User: The target is Guanine nucleotide-binding protein-like 3 homolog: MILASGPMSDASVALKNAVRVESLDDPITPVEAILSRCDKRQIMLKYNIPDFDDTMEFLSLVSKNQGKVKKGGVPDREASARIVLQDWNGGKIKYFTHPPEL

The starting nanobody, numbered sequentially, is: QVQLQESGGGLVQAGGSLRLSCAASGSVPLILLAGWYRQAPGKQRELLASIRYGGVADYADSVKDRFTISRDNAKNTVYLQINSLKPEDTAVYYCNSLIVLRSGSVGDYWGQGTQVTVSS

The predicted pose of the binder on its target:
Amino acid sequence: MILASGPMSDASVALKNAVRVESLDDPITPVEAILSRCDKRQIMLKYNIPDFDDTMEFLSLVSKNQGKVKKGGVPDREASARIVLQDWNGGKIKYFTHPPEL
Amino acid sequence: QVQLQESGGGLVQAGGSLRLSCAASGSVPLILLAGWYRQAPGKQRELLASIRYGGVADYADSVKDRFTISRDNAKNTVYLQINSLKPEDTAVYYCNSLIVLRSGSVGDYWGQGTQVTVSS
């Protein structure tokens, strides 16, 4: 038993996270759900971007700031969405929530 | 269609422990956030603990020394170990999951609640 224990467990979770996010047909819609739970100011600081009005603008800003662009300089919003989802799953994005009224 | 099934509640003496489970049924590709809440009579529902797909857990200050949230991604099940129970922990405990389907659609799902009653 050489590779078995806790670090392997953590690495396995990280790998499964990446595989699960990669398997989504649409990674953009879940980012919208994440943004609705986050303080916009903290998100702007996290990704070093200016203010934004919606999810598509957010992803465009993140894409350009991180160099995730397609030919012709078009933002690769899906690539950035997958990165944001991985950051969320890994706890790198702070959120706040109040108990649901439901 | 996704459903959450809770189990593990019941009557327990003060100082005792319970392990609550919340199993998601159906096709569940990704749970972005799972959480446990409780609501005592006459009080607002409060968040106790939450856990993300990657295993990162967050706790309310009131319970962080006694409660532990964990998950088994293979079983799509989230657990809350509640130790050193006190009468003031008596409440209905609810699980909640923010689930992303393969299509990208996002749903916010709740269990029906499980009663935890702590006697002195």
């Amino acid at each position: 038993m050489i590779l078995a224990s806790g670090p392997m467990s953590d690495a396995s979770v990280a790998l499964k996270n990446a595989v699960r996010v990669e398997s989504l047909d649409d990674p953009i819609t879940p980012v919208e759900a994440i943004l609705s739970r986050c303080d916009k100011r903290q998100i702007m600081l996290k990704y070093n971007i200016p203010d934004f009005d919606d999810t598509m603008e957010f992803l465009s800003l993140v894409s350009k700031n991180q160099g995730k662009v397609k030919k012709g300089g078009v933002p690769d919003r899906e690539a950035s969405a997958r990165i944001v989802l991985q950051d969320w799953n890994g706890g790198k994005i702070k959120y706040f929530t109040h108990p649901p009224e439901l | 269609q996704v459903q959450l099934q809770e189990s593990g509640g019941g009557l327990v003496q003060a100082g005792g422990s319970l392990r609550l489970s919340c199993a998601a049924s159906g096709s569940v590709p990704l749970i972005l956030l799972a959480g446990w809440y409780r609501q005592a009579p006459g009080k607002q529902r409060e968040l106790l603990a939450s856990i993300r797909y990657g295993g990162v857990a967050d706790y309310a200050d009131s319970v962080k020394d006694r409660f532990t949230i964990s998950r088994d991604n293979a079983k799509n099940t989230v657990y809350l170990q509640i130790n050193s129970l006190k009468p003031e922990d008596t409440a209905v405990y609810y699980c909640n999951s923010l689930i992303v389907l393969r299509s990208g659609s996002v749903g916010d799902y709740w269990g029906q609640g499980t009663q935890v009653t702590v006697s002195s």

All structures and changes in binding here are predictions, not measurements. What happens with Ser50 to Asp and Leu98 to Val?

Expert: Predicted binding is essentially unchanged. In CDR2, Asp50 keeps serine's hydrogen bond to target Tyr95, while the shorter Val98 in CDR3 nearly loses contact with target Arg37. The starting design remains the parent.

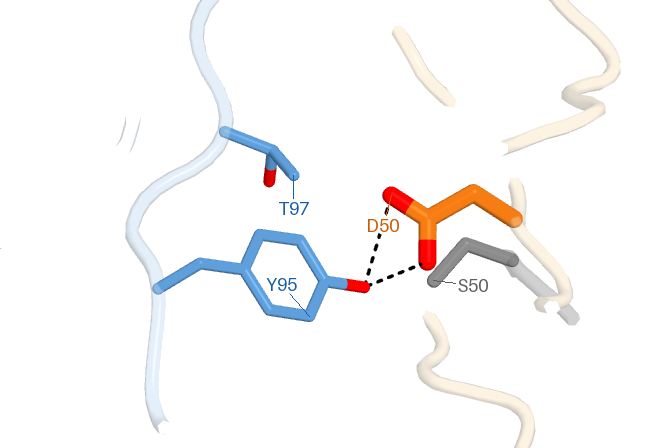
Ser50 to Asp near target Tyr95 and Thr97, with the old side chain gray, the new one orange and target residues blue. These views use one predicted model apiece and draw its polar contacts as dashes; the text counts only contacts that most of the models share.

User: What about Arg52 to Glu with Arg102 to Ser?

Expert: The predicted effect is negative. Arg52 in CDR2 hydrogen-bonds to the target backbone at Trp88 and Ile93 and lies against Trp88, Asn89, Gly91 and Tyr95; glutamate keeps only the Trp88 contact. Ser102 in CDR3 loses a hydrogen bond to target Ser23. Either loss could matter.

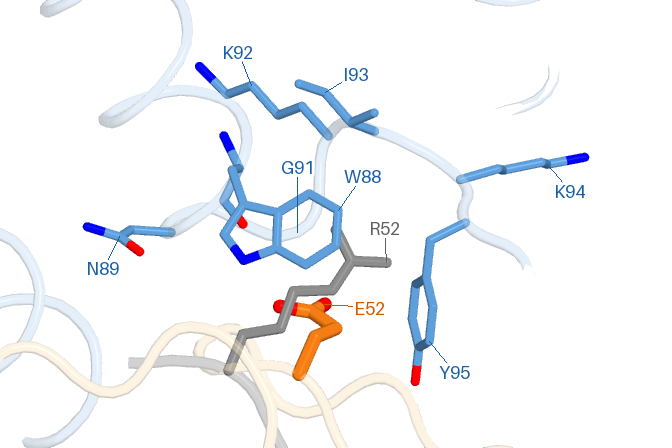
Arg52 to Glu beside target Trp88, Ile93 and Tyr95.

User: And Leu33 to Val with Arg52 to Phe?

Expert: This pair is predicted to diminish binding. Val33 in CDR1 keeps target Tyr95 but no longer reaches Trp88. Phe52 meets target Ile34 and Trp88 without arginine's hydrogen bonds. The nanobody shifts, and its Leu32 also leaves Trp88.

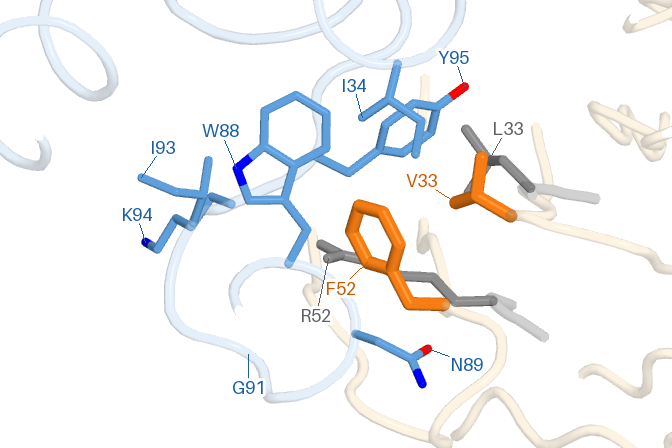
Arg52 to Phe and Leu33 to Val around target Ile34, Trp88 and Tyr95.

User: How do Leu32 to Ile and Arg102 to Gln fare?

Expert: The predicted effect is negative. In the parent, Leu32 rests against target Ile34 and Trp88, and Arg102 bonds to the target backbone at Ser23 and Asp25. The candidate has no reliable modelled placement, so contacts cannot explain the result.

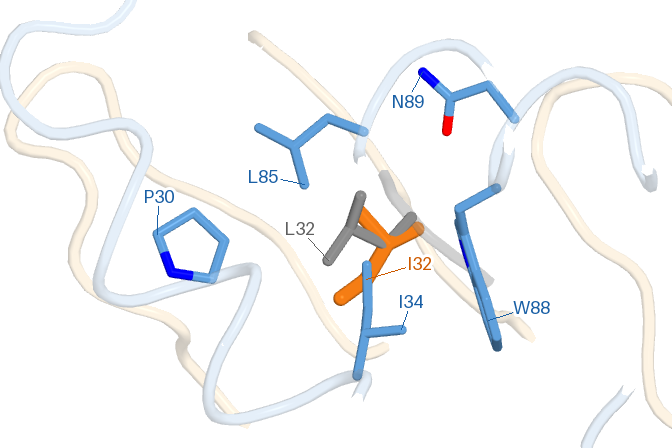
Leu32 to Ile near target Ile34 and Trp88.

User: What of Arg52 to Met and Val56 to Thr?

Expert: Predicted binding holds steady. Met52 still lies along target Trp88, Gly91 and Tyr95, while Thr56 only grazes Gly91, where valine sat closely. Arginine's hydrogen bonds appear dispensable here, perhaps because nonpolar contact with both rings remains.

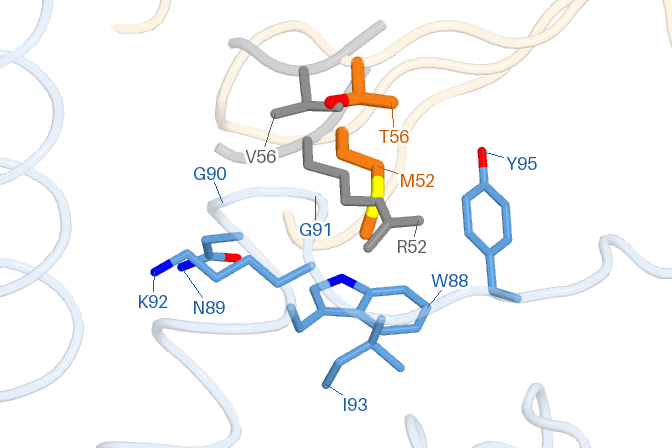
Arg52 to Met and Val56 to Thr near target Trp88, Gly91 and Tyr95.

User: And Leu30 to Tyr with Arg52 to Ile?

Expert: The predicted effect is neutral. Tyr30 in CDR1 settles against target Arg20, Leu24 and Asn89, which leucine only brushed, and hydrogen-bonds to Asn89. Ile52 keeps Trp88 and Tyr95 but forms no hydrogen bonds. Gains and losses may cancel.

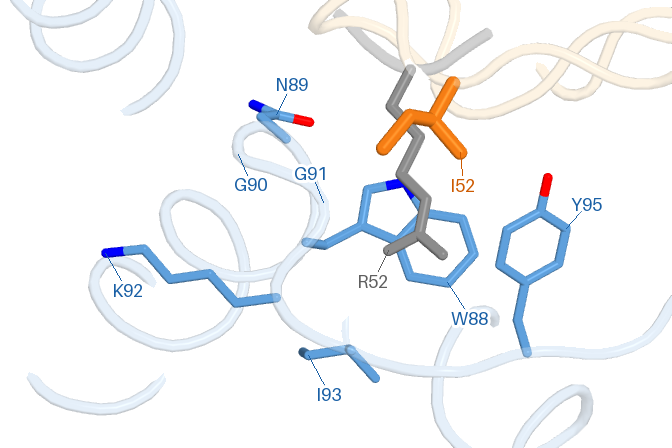
Arg52 to Ile beside target Trp88 and Tyr95.

User: What does Leu30 to Pro do?

Expert: It is predicted to diminish binding. Leucine's light contacts vanish, the nanobody shifts, and its residues 29 and 54 lose backbone hydrogen bonds to target Arg20 and Asn89. A second consecutive proline may constrain CDR1 unfavorably.

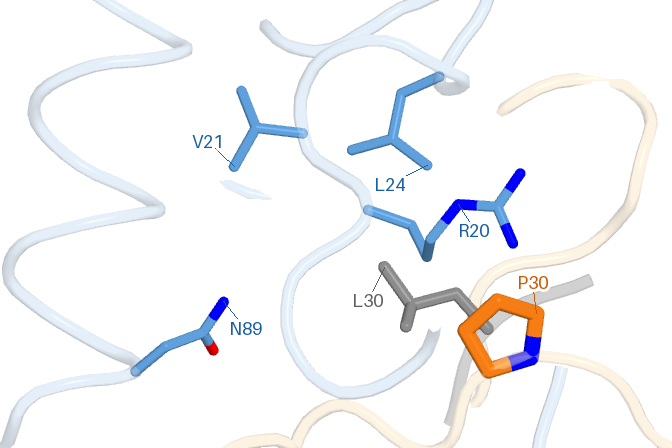
Leu30 to Pro near target Arg20, Leu24 and Asn89.

User: And Pro29 to Trp?

Expert: This replacement is predicted to boost binding. Position 29 keeps its backbone hydrogen bond to target Arg20, and the broad indole ring now lies against Arg20 and Leu24. Covering their nonpolar surfaces plausibly outweighs the contacts lost elsewhere. This candidate becomes the parent.

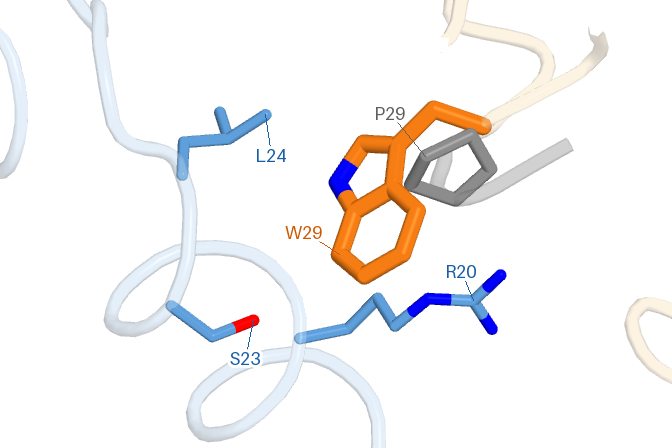
Pro29 to Trp beside target Arg20 and Leu24.

User: What about Gly54 to Ser?

Expert: The predicted effect is negative. Where glycine in CDR2 only skimmed the target, serine contacts Asn89 and hydrogen-bonds to its backbone. However, the nanobody's Leu32 loses its contact with target Pro30 and its hydrogen bond to Trp88, which may cost more.

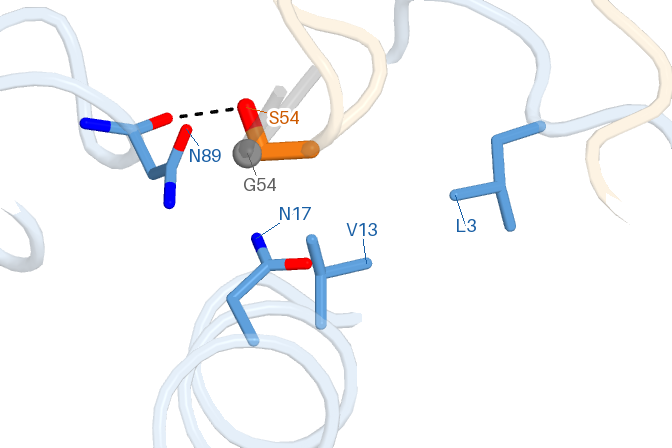
Gly54 to Ser near target Asn17 and Asn89.

User: And Tyr53 to Leu together with Gly54 to Ser?

Expert: Together they are predicted to boost binding. Leu53 gives up tyrosine's contact with target Arg20 and a backbone hydrogen bond to Asn17, but reaches Trp88 while still touching Asn17 and Asn89. Ser54 rests on Asn89, and the nanobody shifts. Since serine alone was unfavorable, leucine seems to make the difference, possibly in cooperation with it. Both enter the parent.

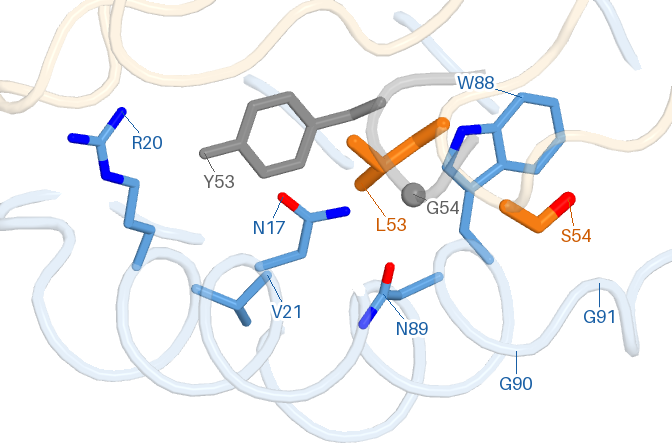
Tyr53 to Leu and Gly54 to Ser among target Asn17, Arg20, Trp88 and Asn89.

User: How about Arg52 to Pro with Leu101 to Tyr?

Expert: The predicted effect is positive, and both are carried forward. Pro52 keeps target Trp88 and Tyr95 without arginine's bond to Ile93, and the nanobody's Leu32 regains close contact with Trp88. Tyr101 in CDR3, like leucine, hardly reaches target Leu24. Proline may suit the aromatic rings, but neither replacement is isolated.

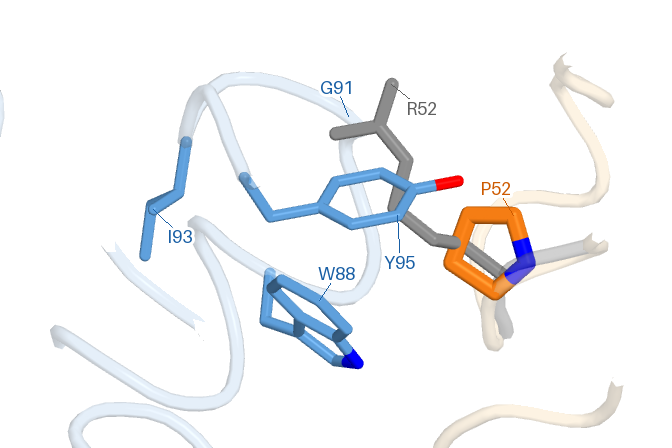
Arg52 to Pro beside target Trp88, Ile93 and Tyr95.

User: What follows from Leu32 to Tyr and Leu33 to Ser?

Expert: Predicted binding is sharply diminished. Tyr32 gains target Leu85 and Asn89 but loses Pro30 and the backbone bond to Trp88. Ser33 gives up leucine's hold on target Arg37, Trp88 and Tyr95, leaving only a faint touch on Tyr95. The nanobody shifts, suggesting that the leucine pair helps seat it.

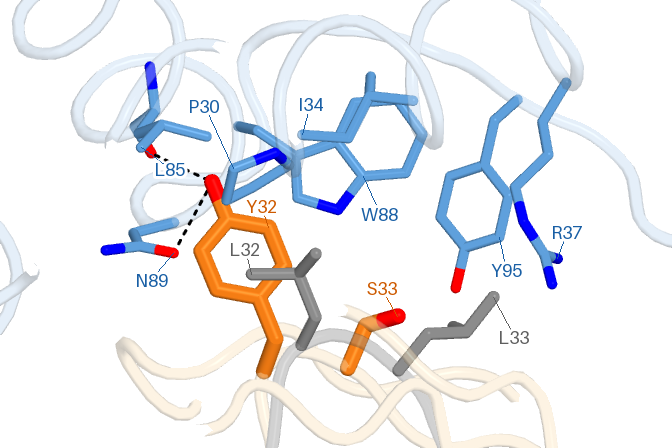
Leu32 to Tyr and Leu33 to Ser around target Ile34, Leu85, Trp88 and Tyr95.

User: And Trp29 to Leu with Pro52 to Arg?

Expert: The predicted effect is strongly negative. Leu29 keeps target Leu24 but loses all of tryptophan's contacts with Arg20. Arg52 recovers the bond to target Ile93 but leaves Tyr95. The Arg20 loss is a likely contributor, though both replacements may matter.

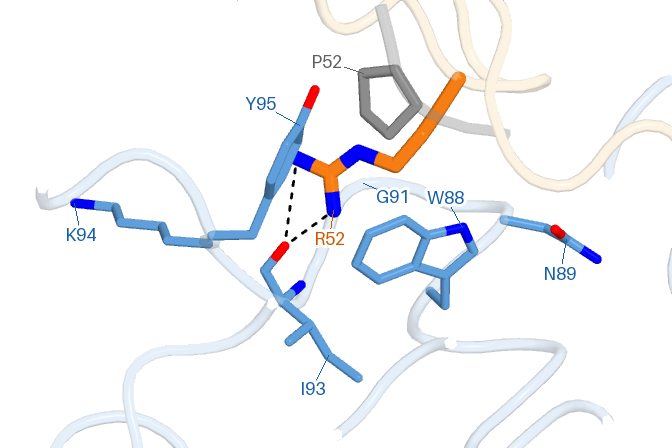
Pro52 to Arg near target Trp88, Ile93 and Tyr95.

User: What about Val100 to Tyr?

Expert: It is predicted to diminish binding greatly. Tyr100 in CDR3 keeps valine's contacts with target Leu24 and Pro30 and adds a hydrogen bond to the Asp26 backbone. Yet the nanobody's Leu32 loses side-chain contact with target Ile34 and Trp88, and its Arg102 loses the backbone bond to Asp25. The ring is probably too bulky here.

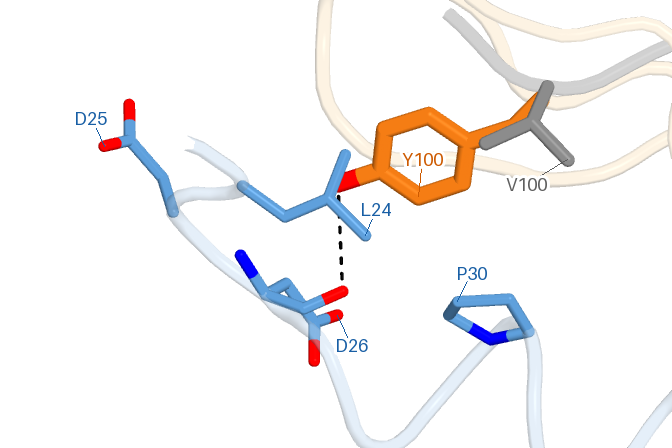
Val100 to Tyr among target Leu24, Asp25, Asp26 and Pro30.

User: And Leu53 to Pro with Val106 to Gly?

Expert: Predicted binding stays about level, and the parent stands. Pro53 keeps target Trp88 and Asn89 but not Asn17. Gly106 in CDR3 loses valine's contacts with target Thr29, Pro30 and Ala33. The contacts don't explain why this costs so little.

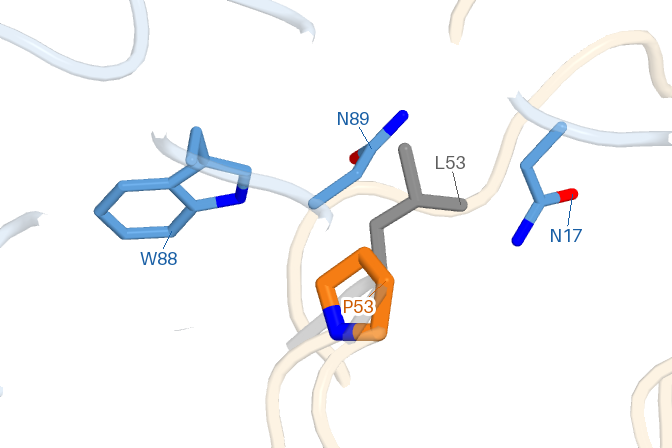
Leu53 to Pro near target Asn17, Trp88 and Asn89.

User: What do Leu30 to Gln and Ser50 to Asn do?

Expert: Their predicted effect is negative. Gln30 trades leucine's contacts with target Asn17 and Arg20 for a hydrogen bond to Asn89. Asn50 touches target Tyr95 without serine's hydrogen bond. Nearby, the nanobody's Trp29 and Leu53 also lose contacts, so the cost may be shared.

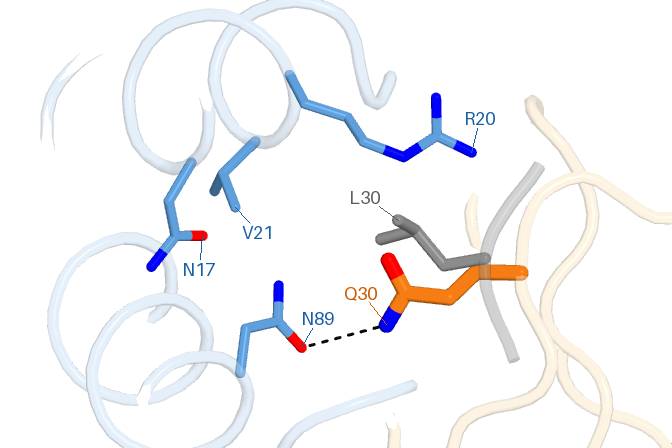
Leu30 to Gln near target Asn17, Arg20 and Asn89.

User: Which design comes out best, and what does this target want?

Expert: The best carries Pro29 to Trp, Arg52 to Pro, Tyr53 to Leu, Gly54 to Ser and Leu101 to Tyr. It is predicted to bind far better than the start, with a confidently modelled interface: QVQLQESGGGLVQAGGSLRLSCAASGSVWLILLAGWYRQAPGKQRELLASIPLSGVADYADSVKDRFTISRDNAKNTVYLQINSLKPEDTAVYYCNSLIVYRSGSVGDYWGQGTQVTVSS

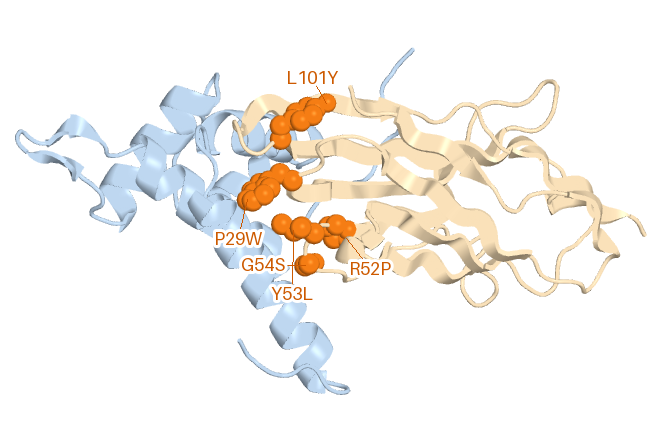
The final complex, with the target pale blue, the nanobody pale orange and changed side chains as orange spheres.

The predictions favor nonpolar cover for target Trp88 and Tyr95, supplied by the nanobody's Leu32, Leu33, Pro52 and Leu53. They also favor tryptophan at nanobody position 29 against target Arg20 and Leu24, and compact valine at 100 against target Leu24 and Pro30. Polar links persist from nanobody Ser50 to target Tyr95, from the CDR3 backbone to target Asp25 and Asp26, and through a salt bridge from nanobody Asp108 to target Arg37, which no candidate tests.

In the nanobody, the predictions argue against tyrosine at 100, proline at 30, serine at 54 beside Tyr53 and, with less certainty because the replacements are paired, changing Leu32 or Leu33. An added hydrogen bond is not favored when it comes with a loss of neighboring contacts.